Nanobody variants against a phosphatidylethanolamine-binding protein

The target is a phosphatidylethanolamine-binding protein from Pseudomonadota.

Target sequence: MRKSLMALSLLALSIGSAAAADFSLSIPGLKDGGTAPETMVLNGMDCKGGNISPELAWKGAPAGTKSFALTFYDPDAPTGSGFWHWAVLDIPATATGLPAGAGEPSKGQLPKGARIGNSDFGDPSYAGPCPPVGSGAHRLQFVLHALKTEKLPDLAGKTGALTGFLVNANEIARASFTLKLAR

Starting nanobody, numbered sequentially along the chain: DVQLVESGGGLVQPGGSLRLSCAASGFTFSLKWMGWFRQAPGKEREFIGAIFIKGGLTWYAYSEKGRFTISRDNSKNTLYLQMNSLRPEDTAVYYCAAVRKKFPKKGDFVYWGQGTLVTVSS

Predicted complex (target, then binder):
Amino acid sequence: MRKSLMALSLLALSIGSAAAADFSLSIPGLKDGGTAPETMVLNGMDCKGGNISPELAWKGAPAGTKSFALTFYDPDAPTGSGFWHWAVLDIPATATGLPAGAGEPSKGQLPKGARIGNSDFGDPSYAGPCPPVGSGAHRLQFVLHALKTEKLPDLAGKTGALTGFLVNANEIARASFTLKLAR
Amino acid sequence: DVQLVESGGGLVQPGGSLRLSCAASGFTFSLKWMGWFRQAPGKEREFIGAIFIKGGLTWYAYSEKGRFTISRDNSKNTLYLQMNSLRPEDTAVYYCAAVRKKFPKKGDFVYWGQGTLVTVSS
């Protein structure tokens, strides 16, 4: 009795679209993994920074992007759940960046249709980092989320956890830029 | 005008616990932070920590290592300081303070109580 061996043919599909891997987020004048400048550090509590959100630029968003969300999050904050410094929601798909200071609502510098969600201070503005002295270097994570929807529900932006949940449910790609800060 | 009234000070033995209270009254609607300072005899006033009224975020002095806990009763304008494992060096007048600024420095606290004395001694 001969055993029938079924040969399973693996068809490797190589798609030469390396350009789709180019979704990128940058902060002009800074290096990914570099040190956060004083301009973006909180002005208050134990810190004497500028409390100015940095300029952001991005390119290479995938096809099907209907909007972006930008999040700024410190997972190393000693709160049990990190610290959400800034969220910008409903950014139109035509946008390629945010200007420096966009996190100040009174400046009116957001792209049309965009809104600021609450920081963990509980209001819709940028709150710069101020890690506790001696808590080590904190990873300060900017993430730009390309979304398959034009708008998120109003619950997005109420808290960092709700924002993260709703952003992740609609995300088709992300680009990140991390800064470090120790005091 | 804001009025802050501390209570709960007294004599306690080393290793003991004490809970201070601070009742706030008057024009409290726009306060952003309430907190605790202390002043030992012959020393400068020292920041202990504060709580953000809206969201309950706490800010402790960097030297604070978890013996003291700040909390607030949402239904009363009342701030608490729970002090555990008390030591003689904790002997001080404890002050309640408040500020309307969202991102205050320690020097921005402008509303003050009269203080309550805590003595830690055998």

All structures and effects on binding described here are a model's predictions, plausible but unmeasured.

1. What does K105D+K106I do to the starting nanobody? Predicted binding is reduced, so the start remains the working design. In the binder's CDR3 loop, K106 forms a salt bridge with target D46, which isoleucine only grazes. Binder position 105 trades contacts with target N43 and G44 for a hydrogen bond to the M45 backbone, bringing a negative charge near D46. The poorer charge match may explain the loss.

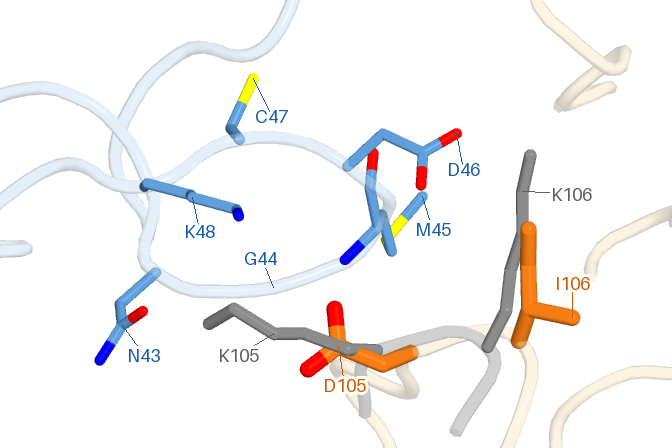
K105D+K106I near target N43, G44, M45 and D46, with old side chains gray, new ones orange and target residues blue. In every panel, a dashed line is a polar contact in that particular model; the text counts only contacts that most of the models share.

2. How does F103Y+P104T fare? The calculation strongly disfavors it, and it is set aside. Binder F103 rests against target L42, F121 and A127, while P104 makes a backbone hydrogen bond with target M45. The candidate has no reliable modelled pose. Losing proline's rigidity may unsettle the loop, but the two changes cannot be judged separately.

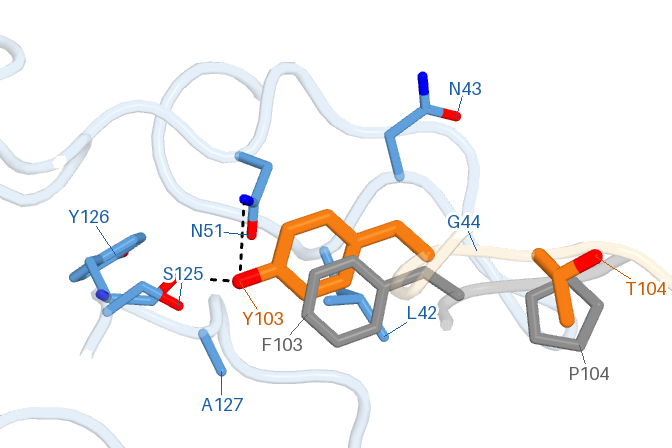
F103Y+P104T beside target L42, S125 and A127.

3. What happens with L57K? It is predicted to diminish binding sharply, so leucine stays. In CDR2, binder L57 lies against the rings of target F83 and F121. The lysine variant cannot be placed with confidence, plausibly because a charged side chain suits this oily patch poorly.

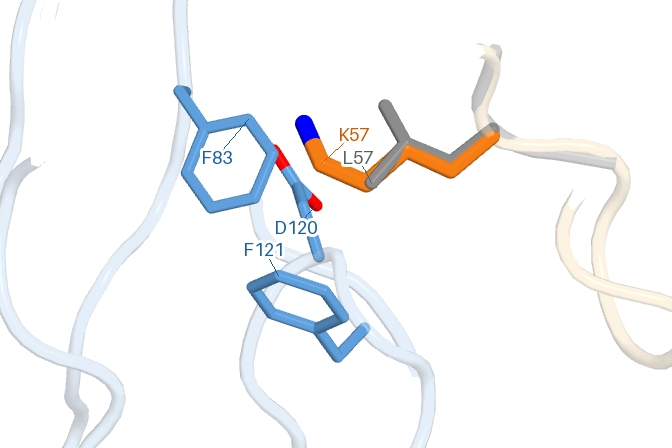
L57K laid onto the working design's pose, with target F83, D120 and F121.

4. What is the effect of P104L? Predicted binding is greatly reduced, and proline is kept. No dependable pose emerges. Binder P104 bonds to target M45 through its backbone, which leucine could also do in principle, so proline's likely contribution is the shape it gives the loop.

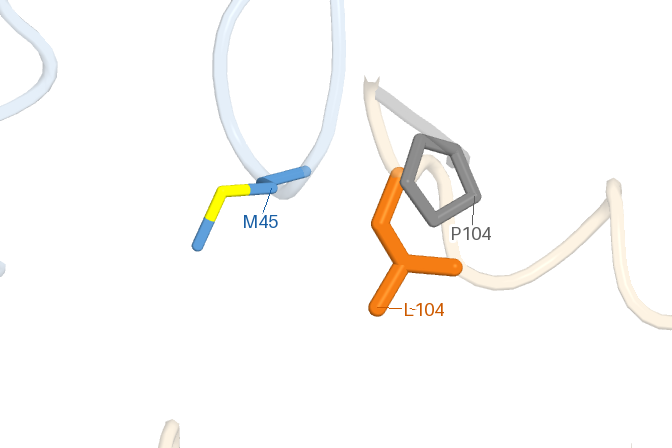
P104L laid onto the working design's pose, next to target M45.

5. How does W59F compare? This candidate is heavily disfavored by the calculation and is dropped. Binder W59 covers target M45 and D46 and hydrogen-bonds to D46. Phenylalanine is smaller and lacks the ring NH that can donate such a bond, which may be why the model finds no convincing placement.

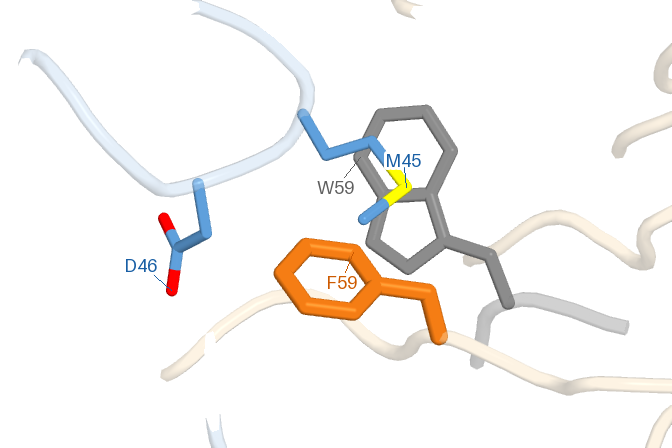
W59F beside target M45 and D46.

6. What comes of F52L+K105D? Predicted binding is improved, and this becomes the working design. Binder L52 touches target F121, as phenylalanine did. Position 105 gives up target N43 and G44, and its aspartate hydrogen-bonds to the backbone of M45 and D46 and forms a salt bridge with K48. These gains may outweigh the nearby negative charge of D46, though neither change is tested alone.

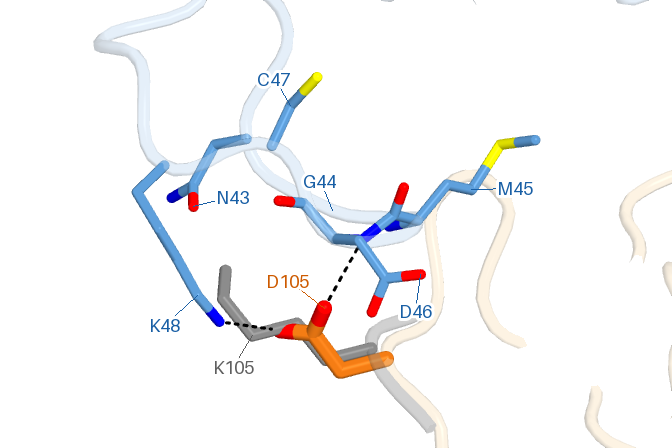
K105D with target residues N43 through K48.

7. What does the model make of F103M+K106F? It predicts much weaker binding, and neither change is kept. The binder loses both the ring that meets target L42, F121 and A127 and the charge that pairs with target D46. Either loss could matter, and the new pose is too uncertain to tell.

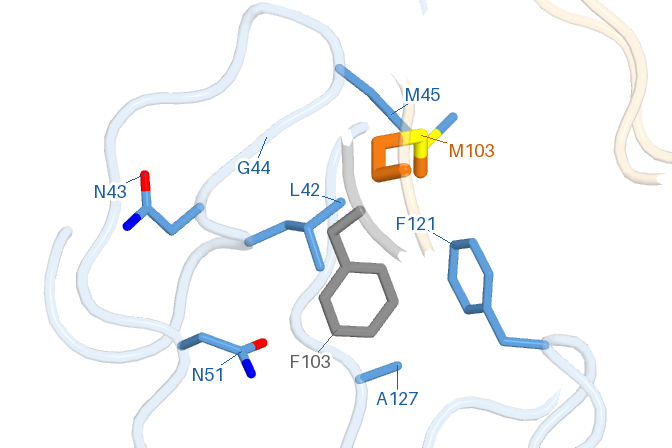
F103M laid onto the working design's pose, near target L42, F121 and A127.

8. What about D105F? Predicted binding falls steeply, so the working design stands. Phenylalanine cannot reproduce the aspartate's hydrogen bonds to the target backbone at M45 and D46, or its salt bridge with K48. No trustworthy pose shows whether the ring gains anything in return in this candidate.

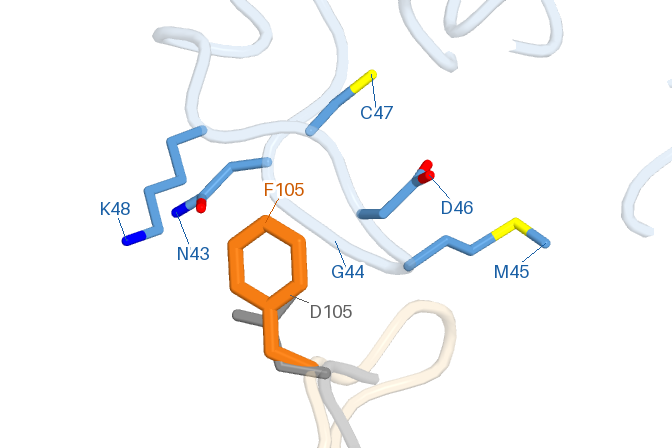
D105F with target residues N43 through K48.

9. Where does F103N+K106T land? The calculation puts it far below the working design, which is retained. Small polar side chains replace the binder's ring against target L42, F121 and A127 and its lysine opposite target D46. Lost packing and charge pairing are likely causes, although the complex cannot be modelled reliably.

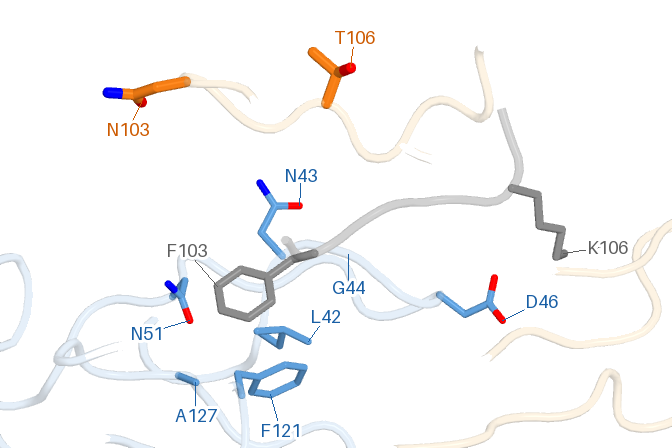
F103N+K106T laid onto the working design's pose, with target L42, D46, F121 and A127.

10. Does L57I make a difference? Predicted binding is essentially unchanged, and leucine is carried forward. Binder L57 reaches both target F83 and F121, whereas isoleucine keeps only F83. The position seems to tolerate a different shape when the side chain remains hydrophobic and similar in size.

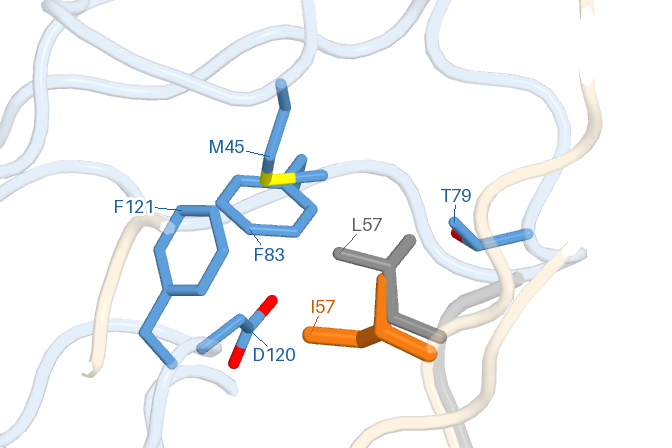
L57I near target T79, F83 and F121.

11. What follows from D105Y+V110D? The pair is predicted to diminish binding greatly and is discarded. Binder position 105 leaves target M45, D46 and K48 to lie against L42 and N51 and bond to the Y126 backbone. The nanobody shifts: its Y62 gains a backbone hydrogen bond to target D46, but its L52 and L57 lose their hold on the target's F83 and F121 patch, probably a costly trade. Binder position 110 makes no lasting target contact before or after.

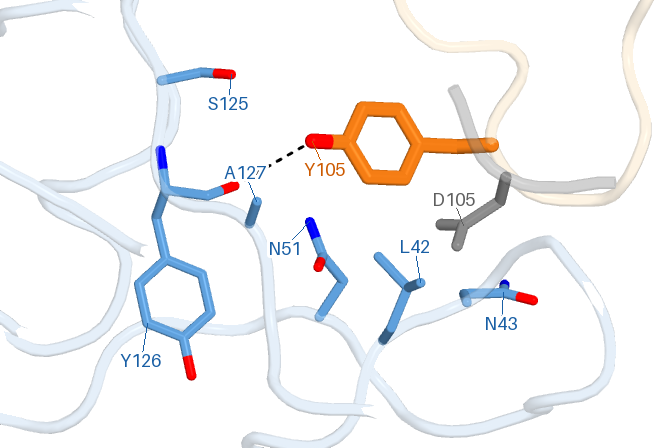
D105Y with the old binder laid onto the new pose, near target L42, N51 and Y126.

12. How does L57D+W59M turn out? It is strongly disfavored by the calculation, and the working design stays. No clear pose is found. Aspartate would bring a charge to target F83 and F121, where leucine packed, and methionine would lack the tryptophan's broad face against target M45 and its hydrogen bond to D46.

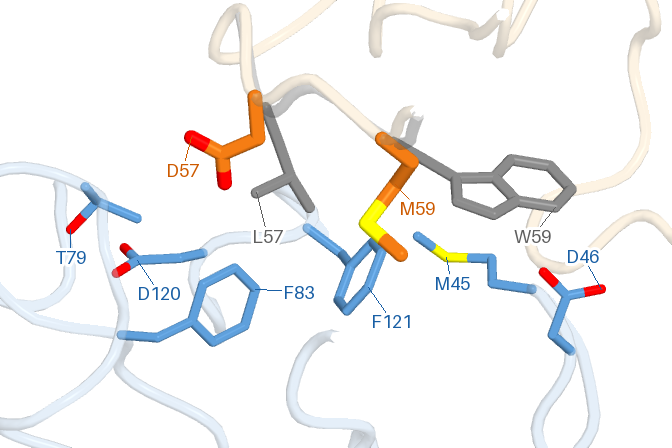
L57D+W59M laid onto the working design's pose, with target M45, D46, F83 and F121.

13. What is predicted for P104F+K106Y? Computed binding is much reduced, so both changes are dropped. Bulky rings replace the binder's proline at target M45 and its lysine at target D46. An altered loop shape or the missing salt bridge could be responsible, but the new contacts cannot be established.

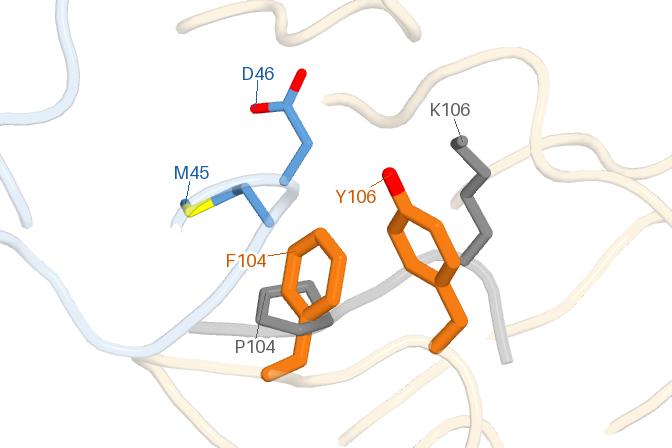
P104F+K106Y beside target M45 and D46.

14. And W59M+F103H? A large drop in binding is predicted, and the candidate is passed over. It removes the binder's tryptophan from target M45 and D46 and offers a smaller, more polar ring to target L42, F121 and A127. Both patches may suffer, though the model settles on no firm pose.

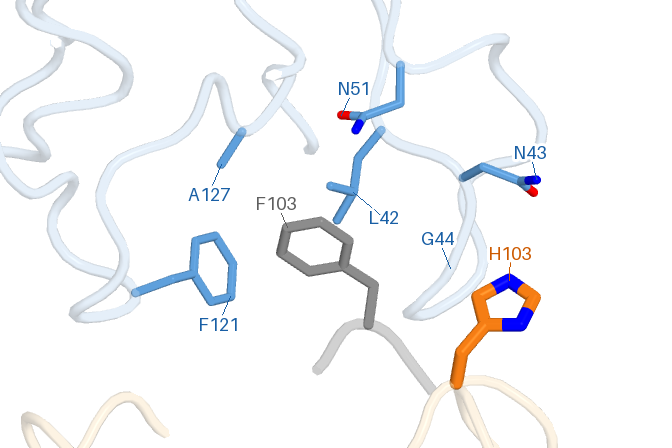
F103H laid onto the working design's pose, near target L42, F121 and A127.

15. How does the nanobody respond to L52I+P104A? Predicted binding is sharply reduced, and neither change is adopted. Binder I52 still meets target F121, and A104 keeps the backbone bond with target M45, but binder D105 loses its own bond to that backbone. A looser loop is one possibility, although so small a contact difference does not fully explain the drop.

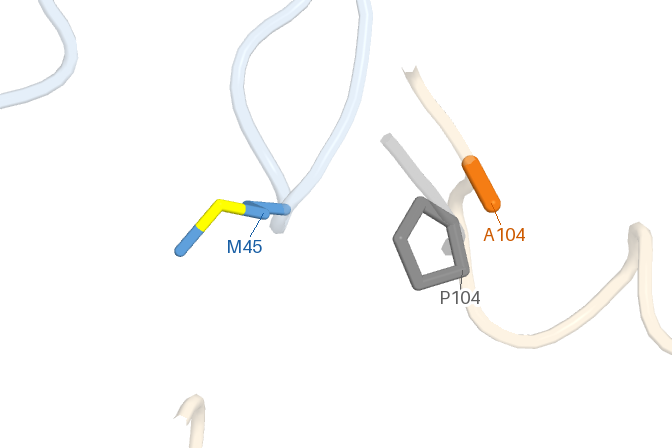
P104A next to target M45.

16. What does F103Y+D105F bring? It is predicted to boost binding and becomes the working design. Binder Y103 keeps the packing against target L42, F121 and A127 and adds a hydrogen bond to S125. Binder F105 exchanges the aspartate's polar bonds for packing along target N43, G44 and K48, while binder K102 loses its salt bridge with target D123. Since D105F alone fares badly in candidate 8, phenylalanine here appears to depend on tyrosine at 103.

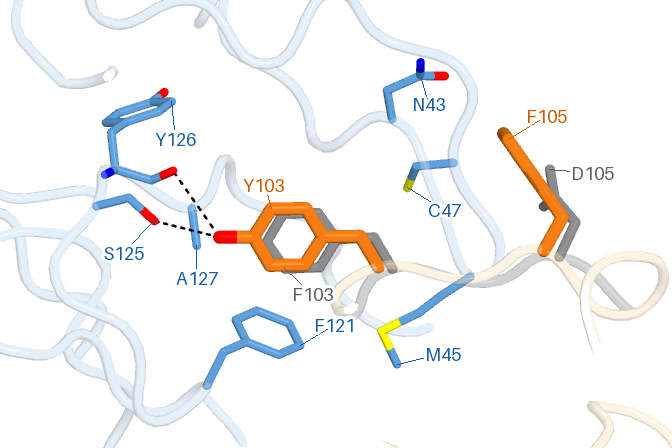
F103Y+D105F with target N43, F121, S125 and A127.

17. What results from G55V? The calculation favors it, and it is carried forward. Binder G55 has no persistent target contact, whereas valine reaches target F121. Neighboring binder K54 now lies against target G122, hydrogen-bonds to its backbone and forms a salt bridge with D123. Valine probably both adds hydrophobic cover and helps position CDR2.

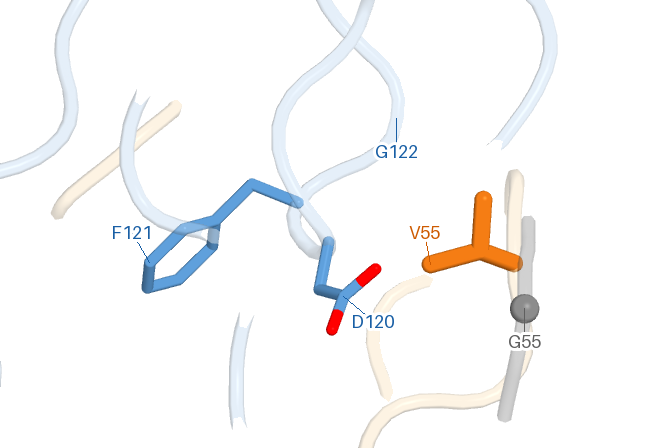
G55V near target D120, F121 and G122.

The best design overall is candidate 17, which differs from the start by F52L+G55V+F103Y+K105F. Its predicted binding is greatly improved, and its interface is modelled with confidence.

Final sequence: DVQLVESGGGLVQPGGSLRLSCAASGFTFSLKWMGWFRQAPGKEREFIGAILIKVGLTWYAYSEKGRFTISRDNSKNTLYLQMNSLRPEDTAVYYCAAVRKKYPFKGDFVYWGQGTLVTVSS

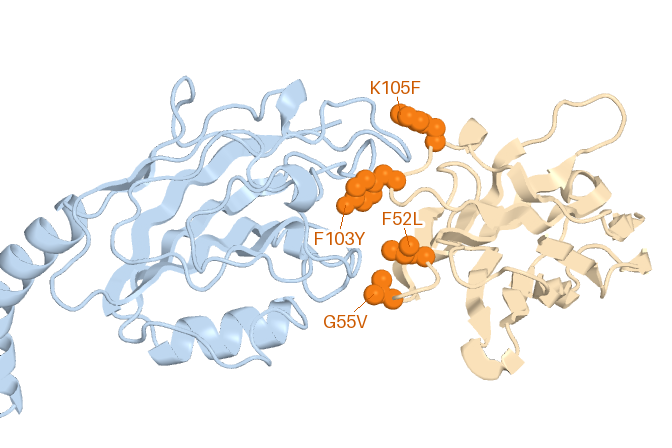
The whole final complex, with the target pale blue, the binder pale orange and side chains that differ from the start as orange spheres.

What does this target want from a binder? The predictions favor hydrophobic cover around target F121, supplied by binder W33, L52, V55, L57 and Y103, with L57 also reaching target F83. Along the target loop from L42 to K48, they favor binder tryptophan at 59, proline at 104, and tyrosine at 103 together with phenylalanine at 105. Binder lysines 54 and 102 add polar contacts with target G122, D123 and S125.

The predictions argue against a charge at binder position 57, a smaller residue at 59, any of the tested replacements for P104, and an aromatic residue at 105 without Y103. Candidates that replace K106, or put methionine, asparagine or histidine at 103, are also disfavored, though each carries a second change that may share the blame.